# Designing a minibinder for an ATP-binding cassette domain

Our target was an ATP-binding cassette domain-containing protein from Microbacteriaceae.

Target sequence: MSLAPPIATLSAGRIDRAGRSILHDVGLTIPASSLTVVTGANGSGKSTLLLALAGLHPLSNGTLTIADGARRALVLQRSAVTDALPLTVANVVAMGRWFPSRQRDRRRDCLIIAESVSAVGLRGLEKASLSTLSGGQRQRALLAQGLAQRAEILLLDEPAASLDQDGNALLARCIERERARGVAVVLVTHDPVDGLNATQRLHVSAGHVARVA

Starting binder: MSIKEEFEKIFSELFDTGTELSKIARKKFKEYDKEDQKRIIELLKEIKKKNIKDPNEALIIQIF

This is the structural model for those sequences.
């Protein structure tokens, strides 16, 4: 019996940033429909690993292989656009649809935006300015933007940092729904998130990434 | 001015074009359809108008 190929493979990865070696000899594979939970202290390189997996930071050595046609969505812990611009929840979530197919399908985009807003518990707030939201609500809007991308790999940077217990349960449900759609989820977190059924758990320490479960 | 020229002008006014993230963003911009390119340019112009101090990596990542 052959196994399906992983959706992403990092082999012997080295990642430098600002002239410093951050991560060395990193190996990992990410199956489709999986949840990879990455832990480590602040400053350990967790976010740097995530940027590299997103294709937003180069490897100084090694290879990153992404399954053909797989798109990657990255959801950051913070948004720089929240307080300075008159962006509504709907506006921010709609930015997730800025990667249209060759044929633009506005009806499908509208449905995906509405579904994504609902999935993160922001139904009824579509027209609210992000600047008027709580930190937890803003984090949910950023998550919804990522969900709206309908990517094959979803990369989440500290997605629970601003969330209360209800928000954490919602995050867990969103992750399971994405996995049911075949999406591979990589979640970087300092603290545990209850209700997650991780496929693998990785820990970042001293420039190394090790499987710990 | 073409969409490409308009983008390069506003993008260079906001971001350091020498960074890896900026190179990635400019490559991605070329891949969007024209309507989304226009929306990106409008957003960048609003960021410039609001005089947002030191737009950073997070802003590029969220837009692109």
């Amino acid at each position: 019996m052959s196994l399906a190929p992983p959706i992403a493979t990092l082999s012997a990865g080295r990642i430098d940033r600002a002239g410093r070696s951050i991560l060395h000899d990193v190996g990992l594979t990410i199956p489709a429909s999986s949840l990879t939970v990455v832990t480590g202290a602040n400053g350990s390189g967790k976010s740097t690993l995530l940027l590299a997996l997103a294709g937003l930071h180069p490897l100084s050595n090694g290879t990153l292989t992404i399954a053909d046609g797989a798109r990657r969505a990255l959801v950051l812990q913070r948004s720089a656009v929240t307080d300075a611009l008159p962006l509504t929840v709907a506006n921010v979530v709609a930015m997730g649809r800025w990667f249209p197919s060759r044929q633009r399908d506005r009806r499908r985009d509208c449905l995906i935006i509405a579904e994504s807003v609902s999935a993160v518990g922001l139904r009824g707030l579509e027209k609210a300015s992000l600047s008027t939201l709580s930190g937890g609500q803003r984090q949910r809007a950023l998550l919804a933007q990522g969900l709206a991308q309908r990517a094959e790999i979803l990369l989440l940077d500290e997605p629970a940092a601003s969330l209360d217990q209800d928000g954490n349960a919602l995050l867990a449900r969103c992750i399971e729904r994405e996995r049911a759609r075949g999406v591979a989820v990589v979640l970087v977190t300092h603290d545990p998130v209850d209700g997650l059924n991780a496929t693998q758990r990785l820990h970042v320490s001293a420039g190394h990434v090790a499987r710990v479960a | 001015m073409s969409i490409k020229e308009e983008f390069e002008k506003i993008f260079s006014e906001l971001f350091d074009t020498g960074t890896e993230l900026s190179k990635i963003a400019r490559k991605k911009f070329k891949e969007y359809d024209k309507e989304d390119q226009k929306r990106i340019i409008e957003l960048l112009k609003e960021i410039k108008k609001k005089n947002i101090k030191d737009p950073n990596e997070a802003l590029i990542i969220q837009i692109f």

All structures and outcomes here were computed rather than measured, so take every binding effect as a prediction.

## Helix 4 and the contacts around target Trp98

Step 1 put phenylalanine in place of binder Ile24, which grazed target Gly55 and Leu56, and glutamate in place of Gln62, which hydrogen-bonded to target Ser79 and Gln145. Checked in silico, the pair looked like a large downgrade, and the starting design remained the incumbent. No reliable pose emerged, so burial of the new charge is only a guess at the cause.

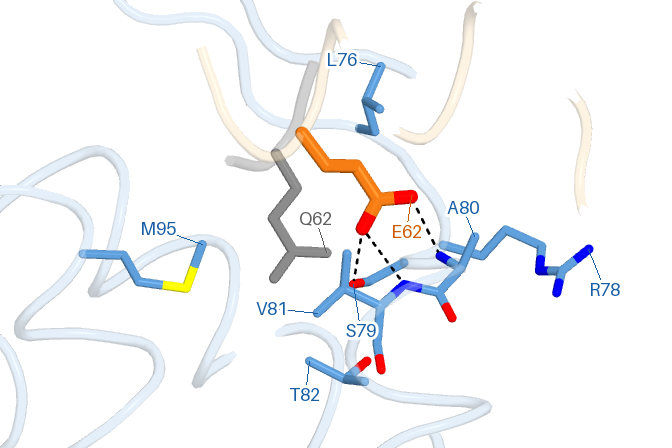
Glutamate (orange) in place of binder Gln62 (gray), with target residues including Ser79, Val81 and Met95 in blue. Here and below, any dashes link polar atoms that lie close in one sampled model; the discussion ignores those that don't recur across predictions.

Step 2 put asparagine in place of binder Asp36, which touched target Trp98 and salt-bridged to Arg104, and lysine in place of Ile61, which lay against target Leu56, Leu74 and Leu76. When these were introduced, the predicted complex was tighter, and both were carried forward. Asn36 hydrogen-bonded to the backbone of target Trp98, while Lys61 met target Leu51 and Leu76. The new bond may have outweighed the salt bridge, or lysine's long hydrocarbon stem may have suited the leucines.

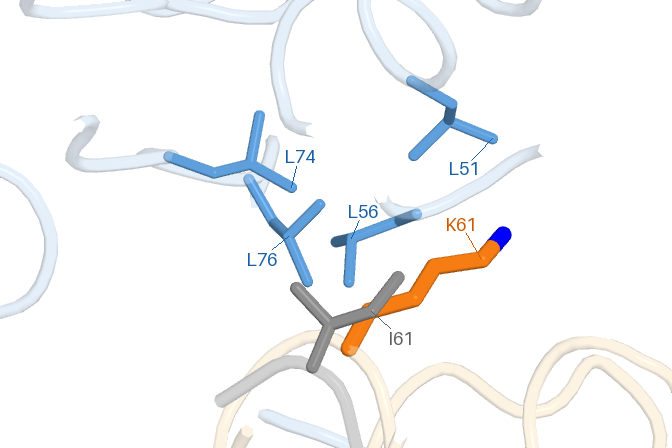
Lysine in place of binder Ile61, with target Leu51, Leu56, Leu74 and Leu76.

Step 3 brought aspartate in place of binder Tyr32, which rested on target Phe99 and Pro100, and serine in place of Asp54, which brushed target Val81. With both present, predicted binding was far weaker than for the incumbent. Asp32 kept the same neighbors, but Ser54 made no lasting contact and the binder shifted. A small charged group was probably a poor substitute for a ring on this nonpolar patch.

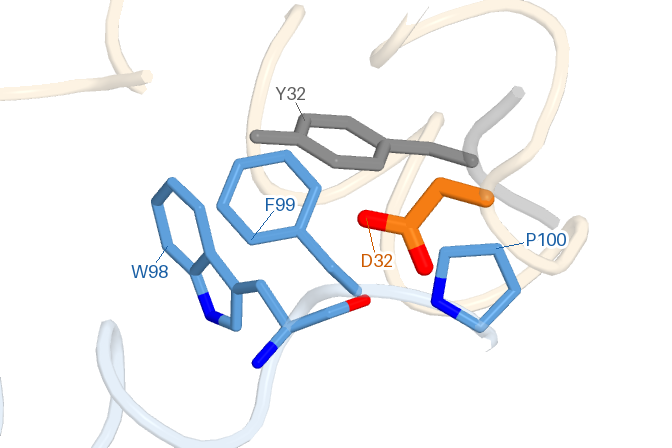
Aspartate in place of binder Tyr32, with target Trp98, Phe99 and Pro100.

Step 4 tried arginine in place of that same Tyr32, and phenylalanine in place of binder Lys61, the neighbor of target Leu51 and Leu76. In silico, this looked like a large downgrade. Phe61 met target Leu56 and Leu74 instead. Arg32 hydrogen-bonded to the backbone of target Trp98 while binder Asn36 lost its bond there, so the two may have competed.

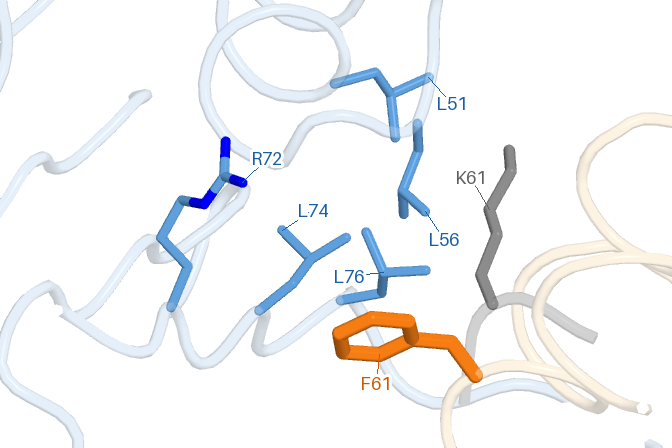
Phenylalanine in place of binder Lys61, with target Leu51, Leu56, Leu74 and Leu76.

Step 5 put aspartate in place of binder Glu31, which skimmed target Pro100, and phenylalanine in place of Tyr32, still on target Phe99 and Pro100. Once they were introduced, the modeled complex was tighter, and this became the incumbent. Asp31 settled against target Pro100, and Phe32 added target Trp98 to its contacts. Losing the hydroxyl may have let the ring sit more snugly, though either mutation could have contributed.

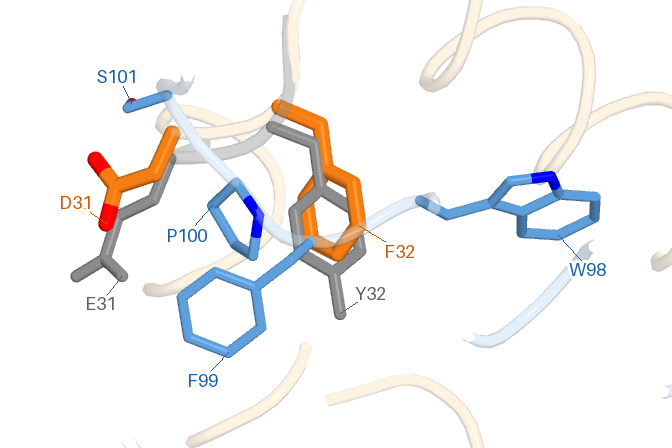
Phenylalanine and aspartate in place of binder Tyr32 and Glu31, with target Trp98, Phe99 and Pro100.

Step 6 tested asparagine in place of binder Asp31, on target Pro100, and leucine in place of Ala58, which lightly touched target Leu76 and Ser79. With this pair, computed binding fell far below the incumbent's. Asn31 kept its contact and Leu58 gained none, while binder Lys61 and Ile63 lost target Leu74 and Trp98, respectively. The extra bulk may have unseated helix 4.

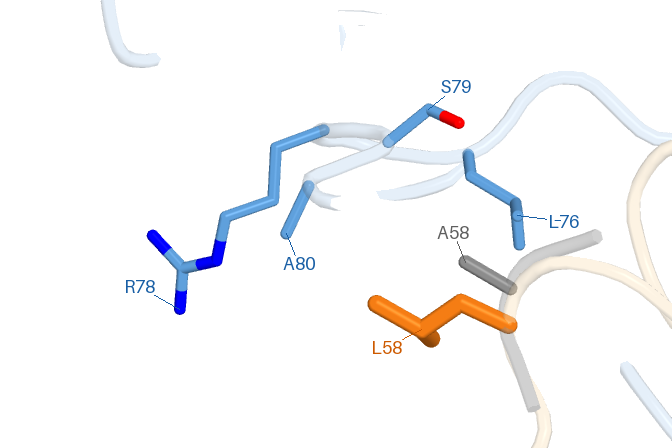
Leucine in place of binder Ala58, with target Leu76, Ser79 and Ala80.

Step 7 put glutamate in place of binder Asp54, then against target Val81, and methionine in place of Gln62, which touched target Met95 and hydrogen-bonded to Ser79 and Gln145. Checked computationally, this looked like an upgrade, and both mutations joined the incumbent. Glu54 only grazed target Thr82, but Met62 nestled among target Val81, Met95 and Leu142 and kept the backbone bond to Gln145. A flexible, nonpolar side chain plausibly suited that greasy pocket, although it was not tested alone.

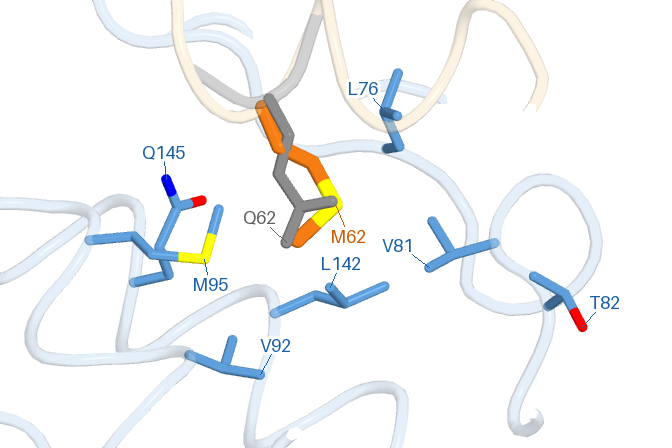
Methionine in place of binder Gln62, with target Val81, Met95, Leu142 and Gln145.

## Helices 3 and 4 along the nonpolar surface

Step 8 brought asparagine in place of binder Arg39, which lay on target Trp98 near the similarly charged Arg106, and alanine in place of Ile52, which touched target Ala84 and Pro86. When these went in, the predicted complex was weaker. Asn39 still reached target Trp98, but Ala52 held no stable contact. That loss may have cost more than relieving the repulsion gained.

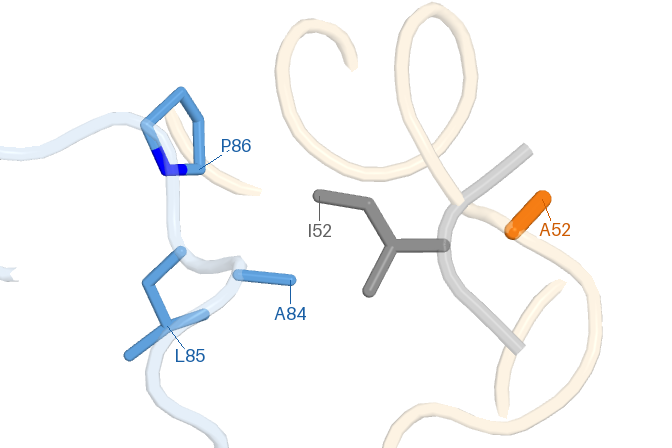
Alanine in place of binder Ile52, with target Ala84, Leu85 and Pro86.

Step 9 put leucine in place of both binder Ile40, on target Trp98, and binder Ile63, on target Met95 and Trp98. With the two leucines, modeled binding was weaker than for the incumbent. Both kept their partners, but binder Met62 lost target Met95. Notice that only the branching changed, which suggests that shape mattered as well as greasiness.

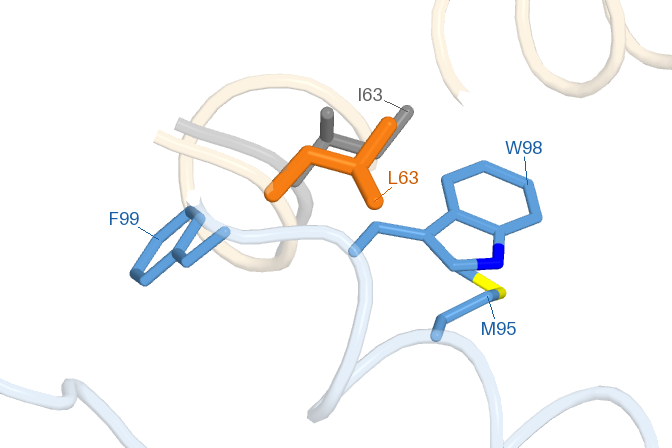
Leucine in place of binder Ile63, with target Met95, Trp98 and Phe99.

Step 10 tried isoleucine in place of binder Asn36, bonded to target Trp98, and valine in place of Lys61, which touched target Leu51, Leu56 and Leu76 near the positive Arg17. In silico, it looked like a downgrade. Ile36 still touched target Trp98, but its side chain could not hydrogen-bond, and Val61 traded target Leu51 for Leu74. Either change could have been responsible.

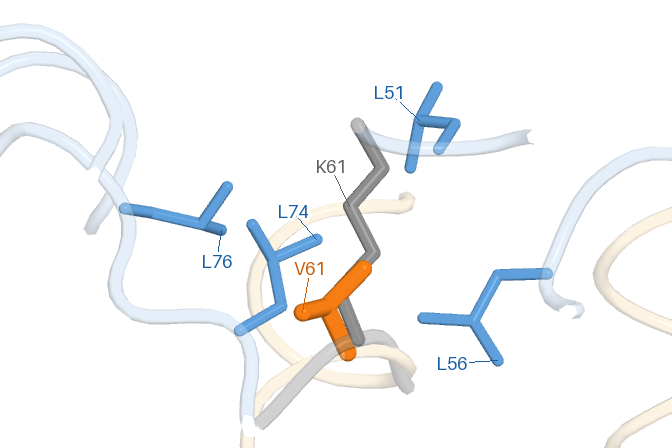
Valine in place of binder Lys61, with target Leu51, Leu56, Leu74 and Leu76.

Step 11 put histidine in place of binder Ile24, on target Leu56, and isoleucine in place of Ala58, on target Val81. After their introduction, the computed complex was weaker. Both contacts survived, yet binder Glu46 and Ile47 came away from target Pro86, perhaps because the new side chains nudged the whole binder.

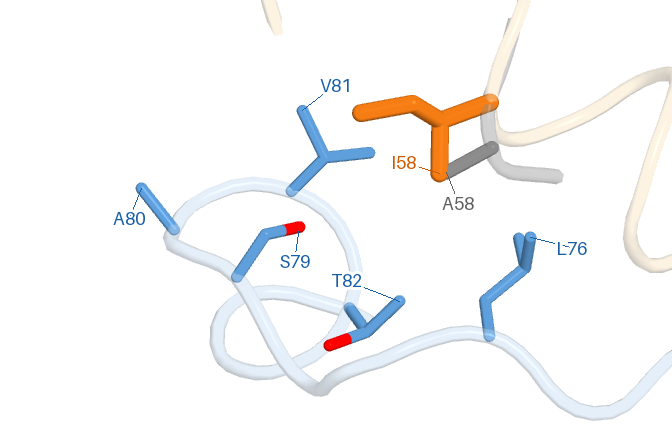
Isoleucine in place of binder Ala58, with target Ser79, Ala80 and Val81.

## The loop at target Pro86

Step 12 tested alanine in place of binder Glu20, against target Pro58, and tyrosine in place of Glu46, against target Pro86. With these present, predicted binding was weaker than for the incumbent. Each still met its proline, but binder Ile47 lost target Leu85 and binder Ile52 lost target Ala84, which suggests a looser fit along this loop.

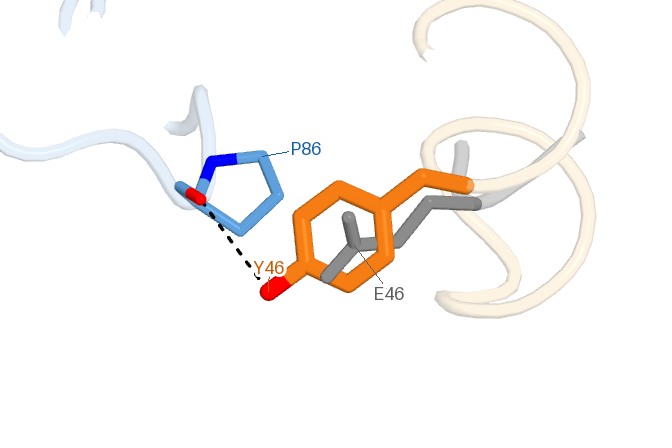
Tyrosine in place of binder Glu46, with target Pro86.

Step 13 again put tyrosine in place of binder Glu46, this time with methionine in place of Ile47, which touched target Leu85 and Pro86. Checked in silico, the pair looked like a downgrade. Tyr46 met target Pro86, but binder Met47, Lys50 and Ile52 all lost it, leaving Met47 on target Leu85. The tyrosine may have crowded its neighbors in both steps, though neither isolated it.

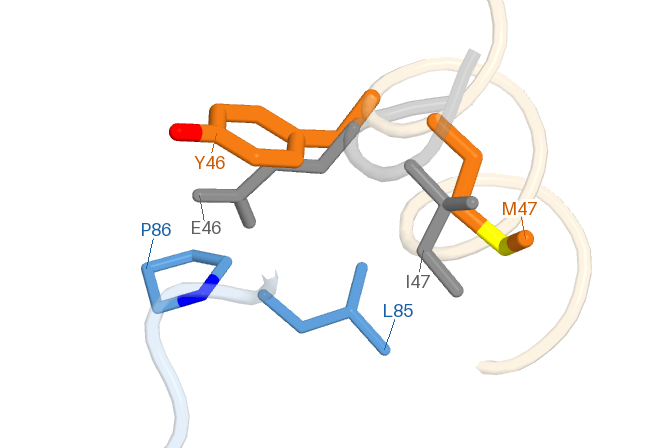
Methionine and tyrosine in place of binder Ile47 and Glu46, with target Leu85 and Pro86.

## The loops at target Pro100, Leu56 and Val81

Step 14 brought alanine in place of binder Phe32, then on target Trp98 and Pro100, and tyrosine in place of Asn36, bonded to target Trp98. When they were introduced, the modeled complex was far weaker. Ala32 touched only target Phe99, while Tyr36 bonded to the backbone of target Arg97 and spread over Trp98, Pro100 and Arg104. Those new contacts apparently could not replace the original ring and bond.

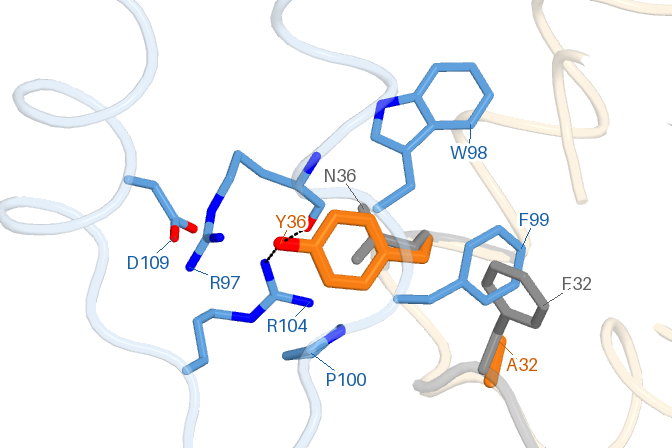
Tyrosine and alanine in place of binder Asn36 and Phe32, with target Arg97, Trp98, Phe99, Pro100 and Arg104.

Step 15 put glutamate in place of binder Ile24, on target Leu56, and histidine in place of Glu54, which skimmed target Thr82. With both present, expected binding was far weaker than for the incumbent. His54 stayed peripheral, and Glu24 lay against target Leu56 and Pro58. Pressing a charge onto that nonpolar surface was a likely cost.

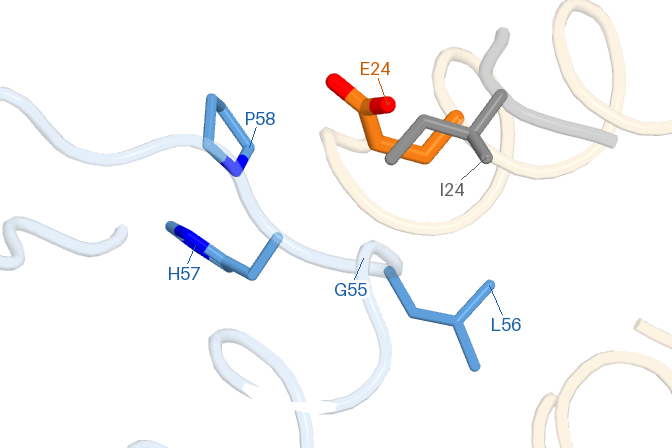
Glutamate in place of binder Ile24, with target Leu56, His57 and Pro58.

Step 16 tried valine in place of binder Phe32, on target Trp98 and Pro100, and proline in place of Asn56, which brushed target Ala80. Computationally, this looked like a downgrade. Binder Pro56 made no consistent contact, and Val32 reached only target Phe99, probably being too short to span the ring's partners.

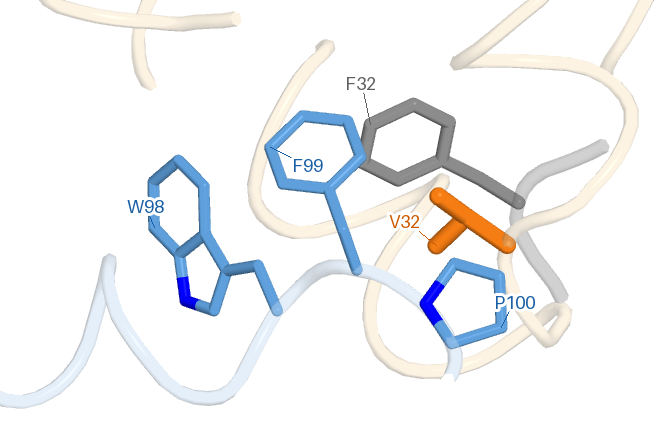
Valine in place of binder Phe32, with target Trp98, Phe99 and Pro100.

Step 17 put glutamate in place of binder Ala58, against target Val81, and tyrosine in place of Phe64, which grazed target Leu56. Once these went in, the predicted complex was far weaker. Tyr64 remained marginal and Glu58 hydrogen-bonded to target Ser79, but binder Ile47 and Ile52 lost target Pro86. Again, a larger residue at binder position 58 may have disturbed the fit elsewhere.

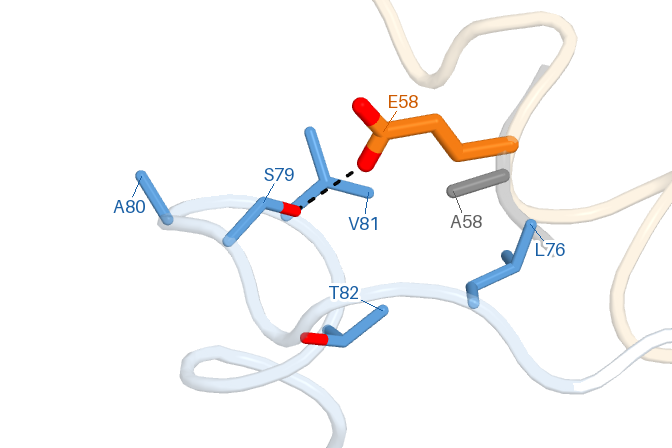
Glutamate in place of binder Ala58, with target Ser79, Ala80 and Val81.

Step 18 paired alanine in place of binder Phe32, on target Trp98 and Pro100, with aspartate in place of Pro55, which had no regular target partner. With this pair, computed binding was weaker than for the incumbent. Asp55 found no partner either, and Ala32 again met only target Phe99, so the missing ring was a likely cause.

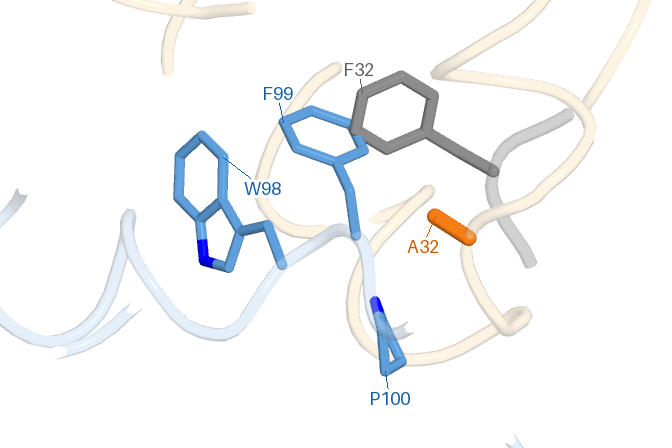
Alanine in place of binder Phe32, with target Trp98, Phe99 and Pro100.

## The whole interface

The best design was the incumbent from step 7, predicted to bind far better than the start. Its mutations gave it Asp31, Phe32, Asn36, Glu54, Lys61 and Met62.

Final binder: MSIKEEFEKIFSELFDTGTELSKIARKKFKDFDKENQKRIIELLKEIKKKNIKEPNEALIKMIF

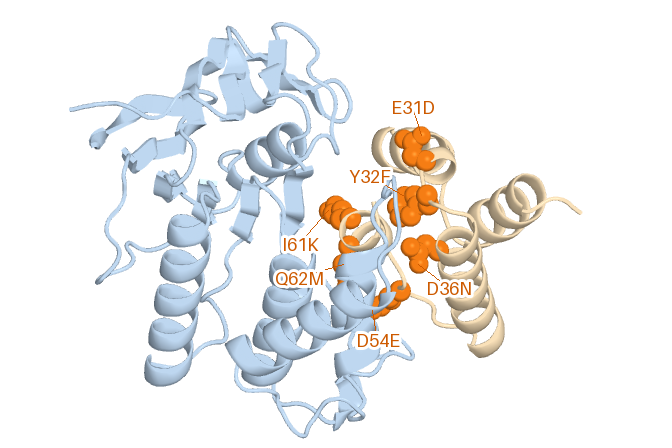
The final complex, with the target in pale blue, the binder in pale orange and the changed side chains as orange spheres.

So what did this target want? The mutations came in pairs, so preferences at single positions are inferences. Around target Trp98 and Pro100, the predictions favored an aromatic ring at binder position 32, preferably phenylalanine, and asparagine at 36 to bond to the target backbone. Binder Ile40 and Ile63 flanked the tryptophan, and binder Asp33 salt-bridged to target Arg104.

On binder helix 4, the predictions favored methionine at 62 for the pocket of target Val81, Met95 and Leu142, a long lysine at 61 across the target's leucines, and a small alanine at 58. They also favored keeping binder Ile24 on target Leu56, and binder Ile47 and Ile52 around target Pro86.

The binder changes they argued against were charge at 24, 32 or 62, bulk at 46 or 58, and giving up the ring at 32 or the asparagine's hydrogen bond at 36.